# Side-chain swaps in a minibinder against a Chroococcidiopsis DUF6876 domain-containing protein

Target, DUF6876 domain-containing protein: MNDCQTTELTRELLAQFRGTTLFYPHPSQHFLCTEGVCYLVEKSSAQWLLDAIASYQPFLRKDPYLRHCQHWQLTVDIDRSAKLMCAKGFINAAVVEKIERTDFPLSELELYLVDGILQLSTEYCCT

Starting minibinder: VEEEIERIIRRLPGMSVSRAEARLRALERRLREAGYSPEEENRLVFKYYRRARRAIEALRRSQ

All structures and binding effects were computed predictions, not measurements.

## R23->I

Binder R23, in helix 2, had no persistent target contact. Introducing R23->I improved predicted binding, and this candidate became the reference, the best design so far. I23 also stayed clear of the target, and binder R53 lost its contacts with target I91, so the contacts did not explain the gain.

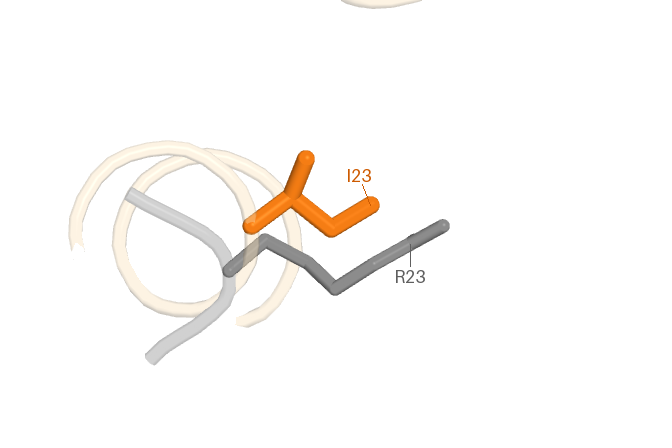
R23->I, old side chain gray and new orange, with no target residue (blue in other close-ups) near enough to draw. In every panel, a dashed line is a polar contact in that particular model; the text counts only contacts that most of the models share.

## E57->K

Binder E57, in helix 3, had no regular target partner. Relative to the reference, E57->K made the modelled interaction weaker. K57 formed a salt bridge with target E108, which evidently was not enough to help.

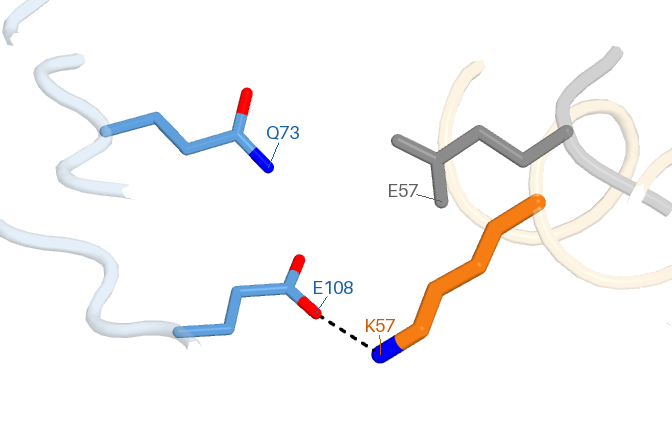
E57->K with target Q73 and E108.

## E21->K + F46->M

Binder E21, in helix 2, touched target I91, while F46, in helix 3, covered target C69, Q70, H71, Y112, V114 and Y124. With both swaps, predicted affinity climbed sharply, giving a new reference.

K21 still touched I91, M46 kept all but V114 and Y124, and binder R50 gained a hydrogen bond to target S121. Flexible methionine may have fitted these strand residues better than a rigid ring, but neither swap was tested alone.

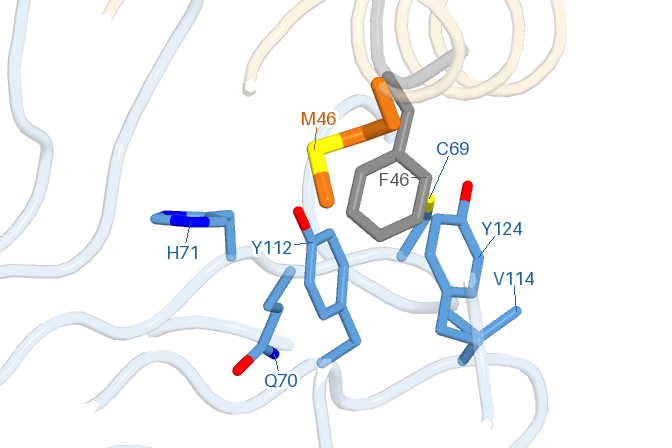
F46->M with target C69, Q70, H71, Y112, V114 and Y124.

## R43->E + M46->W

In helix 3, binder R43 touched target C69 and formed a salt bridge with D115; binder M46 lay against target C69, Q70, H71 and Y112. The pair seemed to hurt predicted binding badly.

W46 kept methionine's partners and added target Y124, but E43 made no lasting contact, and binder N42 lost its hydrogen bond to the C69 backbone. Charge reversal near D115, the bulky indole, or both may have been responsible.

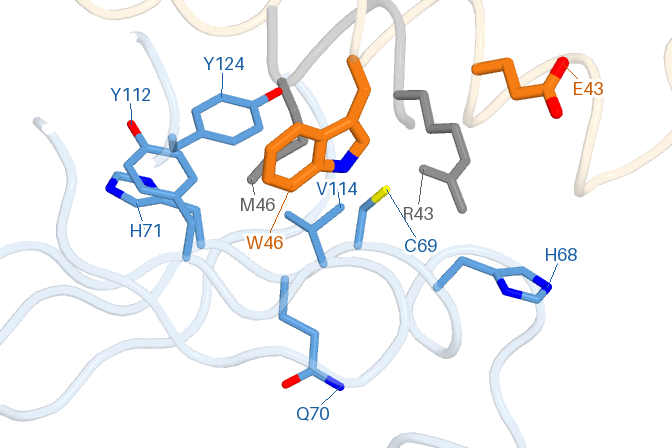
R43->E + M46->W with target C69, H71, Y112 and Y124.

## M46->D

Aspartate replaced binder M46, which rested on the target patch around C69, H71 and Y112. The modelled interaction suffered greatly. The candidate could not be placed reliably on the target, plausibly because burying a short, charged side chain there was too costly.

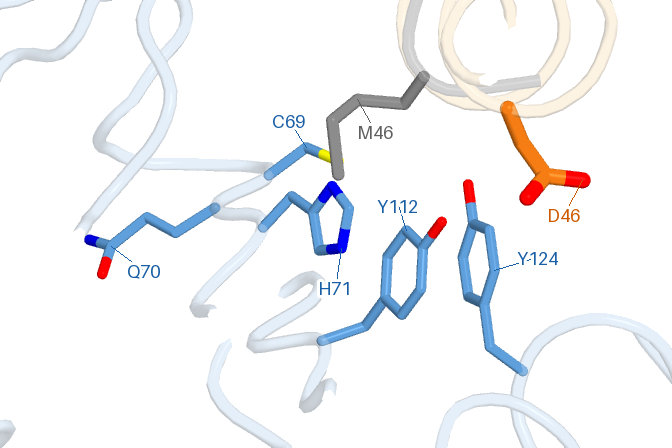
M46->D with target C69, Q70, H71, Y112 and Y124.

## N42->V

Binder N42, in helix 3, hydrogen-bonded to the backbone of target Y65 and C69. The computed change in binding for N42->V was a large decrease. V42 touched both residues without bonding to them, and binder R43 lost its salt bridge to target D115. The asparagine amide probably held this part of the helix in register.

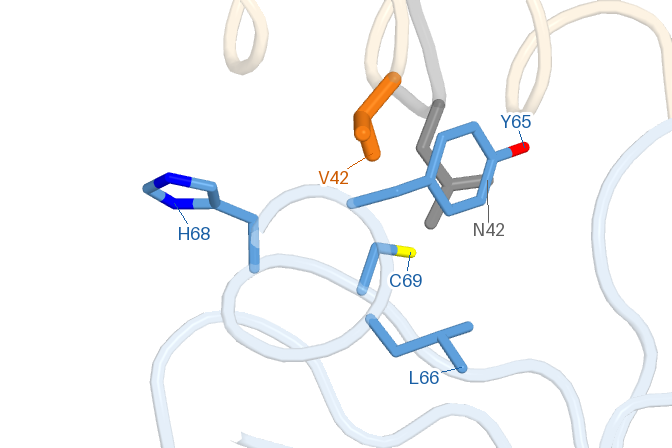
N42->V with target Y65, L66, H68 and C69.

## L27->A

Binder L27, in helix 2, leaned against target F90. Introducing L27->A brought a decline in predicted binding. A27 only grazed F90, suggesting that a methyl group was too short to cover this aromatic loop residue.

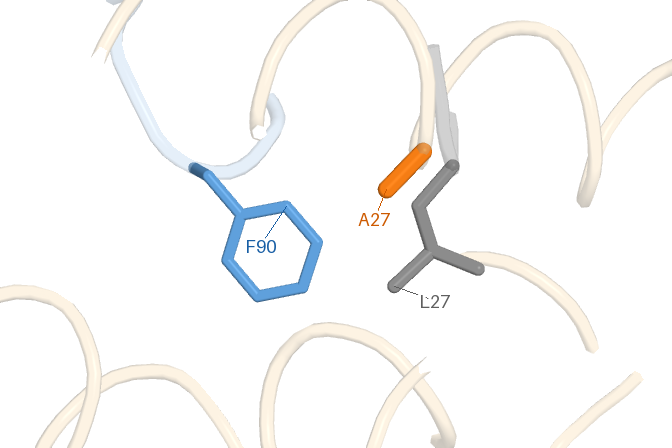
L27->A with target F90.

## I5->V + I9->V

Binder I5 and I9, in helix 1, had no consistent target contacts. Shortening both made the predicted interaction much weaker than the reference's. Neither valine engaged the target, so the cause may have been looser packing within the binder.

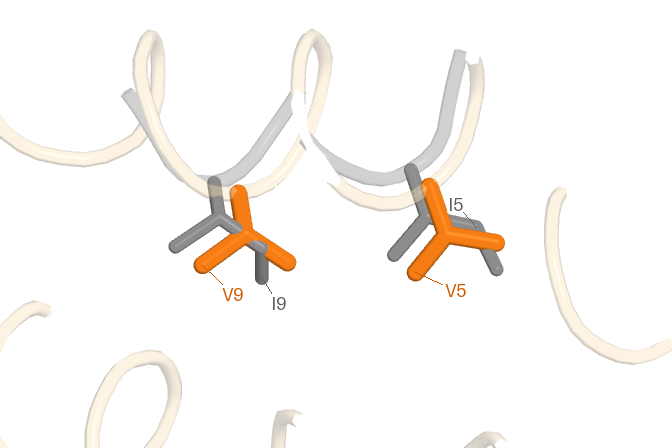
I5->V + I9->V, with no target residue near enough to draw.

## S18->R

Binder S18, in helix 2, lay outside the interface. With S18->R, predicted affinity was roughly preserved, and the reference was kept. R18 found no target partner either. Elsewhere, binder R54 gained a salt bridge with target E110, and binder R50 lost its bond to target S121.

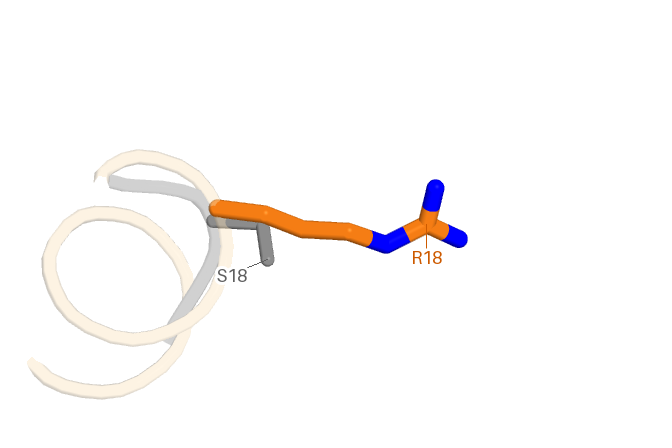
S18->R, with no target residue in drawing range.

## E57->R + S62->A

In the reference, binder E57 sat near the like charge of target E108, while binder S62, at the end of helix 3, had no target partner. The swaps appeared to hurt modelled binding. R57 only brushed target Q73 and E108, and A62 stayed clear. As with lysine, a positive charge at 57 brought no evident benefit, although its effect was not isolated here.

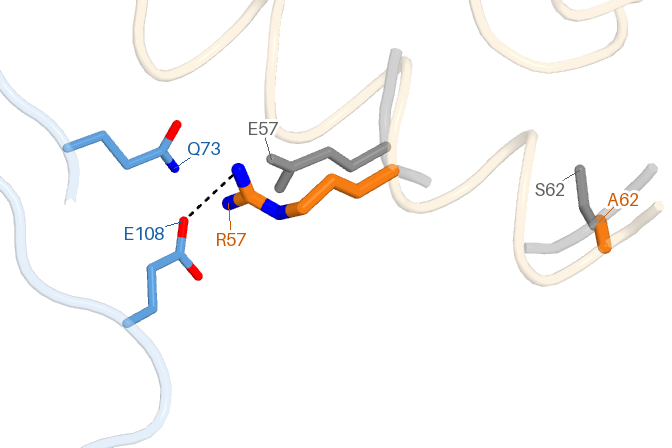
E57->R + S62->A with target Q73 and E108.

## N42->I

Isoleucine replaced binder N42, the hydrogen-bonding partner of the target backbone at Y65 and C69. The predicted interaction suffered severely. No trustworthy arrangement of the complex emerged. Like valine, isoleucine is branched and nonpolar, again pointing to a need for the amide.

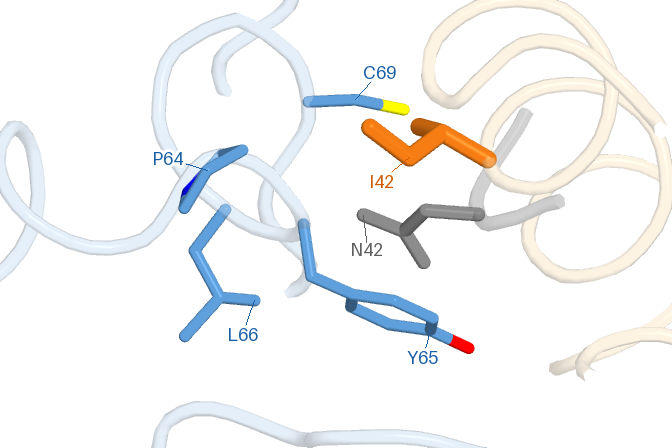
N42->I, laid onto the reference pose, with target P64, Y65, L66 and C69.

## R53->E

Binder R53, in helix 3, held no stable target contact in this reference. The computed change for R53->E was essentially none, and the swap was not kept. E53 hydrogen-bonded to target Q73 but approached the like charge of target E108, effects that may have cancelled.

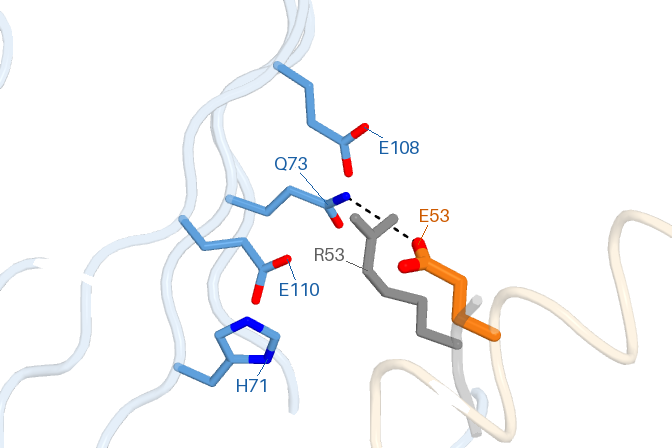
R53->E with target H71, Q73, E108 and E110.

## I5->V

Binder I5, which lacked a regular target contact, was shortened alone. The result was a decline in predicted binding, milder than with I5->V + I9->V. V5 made only glancing contact with target F90. Both isoleucines therefore seemed to matter, perhaps by supporting the helical bundle.

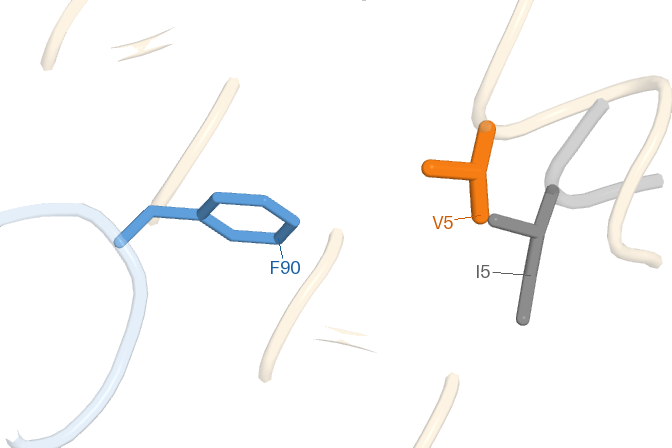
I5->V with target F90.

## R43->F + V45->T

Binder R43 engaged target C69 and D115, and V45, also in helix 3, sat against target G89 and F90. Relative to the reference, the pair made the modelled interaction far weaker.

F43 touched target C69 and V114 but could form no salt bridge, while T45 kept valine's partners. The lost charge pair or a hydroxyl beside nonpolar F90 could each have contributed.

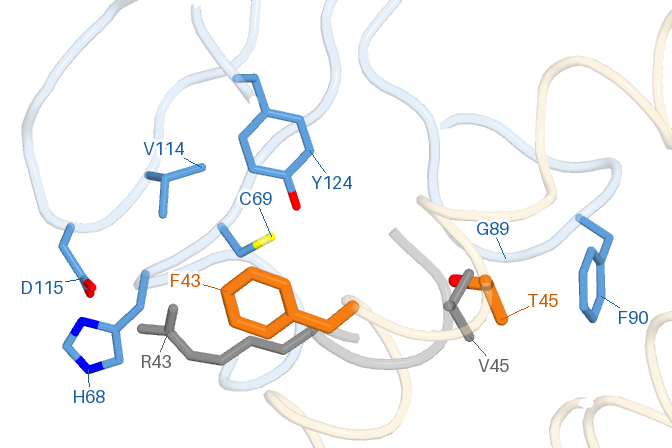
R43->F + V45->T with target C69, G89, F90, V114 and D115.

## Y49->D

Binder Y49, in helix 3, spanned target H71, A87, G89 and F90. With Y49->D, predicted affinity climbed, and the candidate became the reference.

D49 hydrogen-bonded to H71 and still touched F90. Binder L31 now reached F90, and binder R53 met target M85 and bonded to the G89 backbone. The smaller side chain may have given the histidine a polar partner while letting the target loop settle closer.

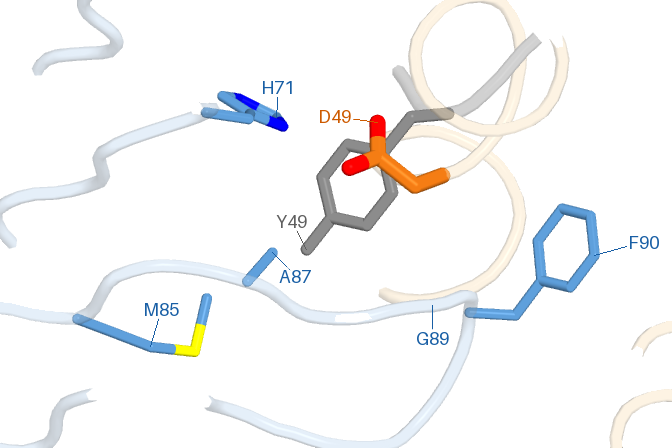
Y49->D with target H71, M85, A87, G89 and F90.

## M46->Q

Binder M46 now contacted target C69, Q70, H71, Y112 and Y124. M46->Q seemed to hurt predicted binding substantially. Q46 retained only H71 and Y112, and binder R43 and D49 each lost some packing. Since glutamine resembles methionine in length, polarity was the likely problem.

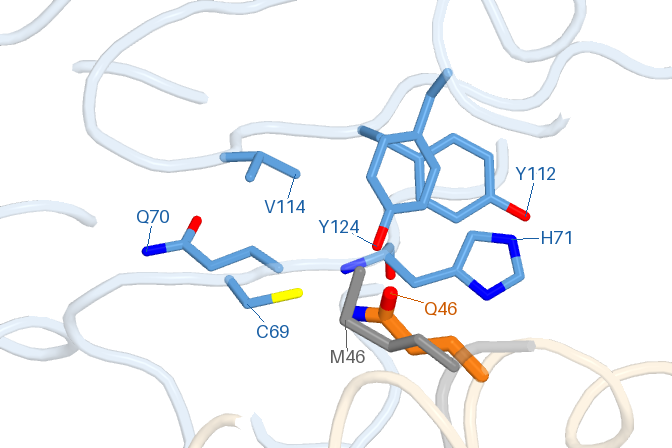
M46->Q with target C69, Q70, H71, Y112 and Y124.

## E28->Y + R50->K

Binder E28, in helix 2, lay against target G89 and F90 and hydrogen-bonded to the F90 backbone. Binder R50, in helix 3, formed salt bridges with target E108 and E110. The modelled interaction suffered heavily after the swaps.

No dependable binding geometry was found. Lysine kept the charge, making the bulky tyrosine the likelier cause, but the swaps were not separated.

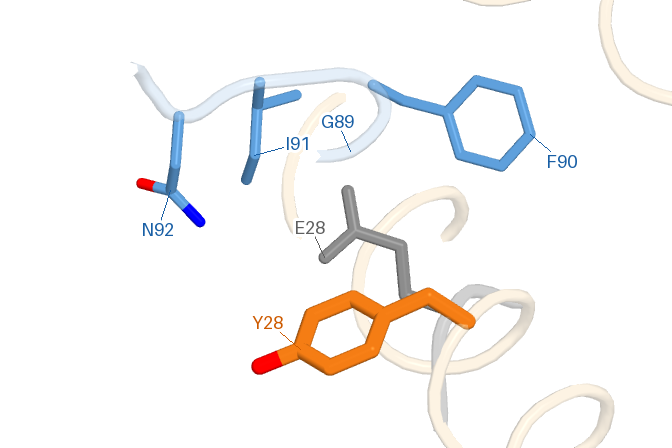
E28->Y, laid onto the reference pose, with target G89, F90, I91 and N92.

## E21->K + R23->I + F46->M + Y49->D

The best design carried these four swaps and was predicted to bind far better than the start, with a confidently modelled interface.

Final minibinder: VEEEIERIIRRLPGMSVSRAKAILRALERRLREAGYSPEEENRLVMKYDRRARRAIEALRRSQ

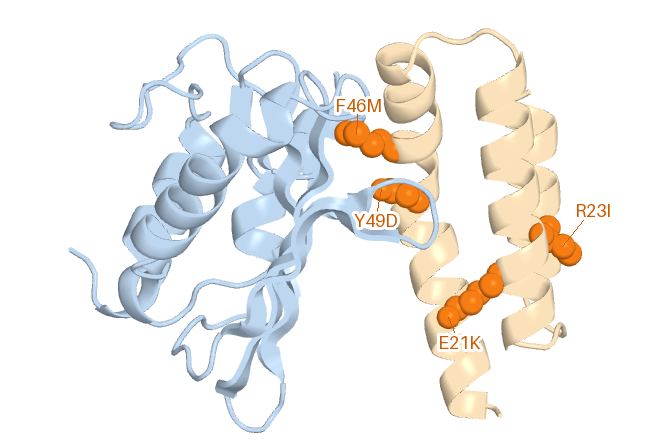
The final complex, target pale blue and binder pale orange, with swapped side chains as orange spheres.

The predictions favored nonpolar cover for target F90 and I91, supplied by binder L24, L27, L31 and V45, with binder E28 bonding to that loop's backbone. Along helix 3, they favored asparagine at 42 for the target backbone, flexible, nonpolar methionine at 46, and aspartate over tyrosine at 49, beside target H71. Binder R43 and R50 paired with target acids, although each was only changed alongside another residue.

The models disfavored branched nonpolar residues at binder position 42, polar or charged ones at 46, and shorter ones at 5, 27 and probably 9. Positive charge at 57 did not help predicted binding, even when it added a salt bridge.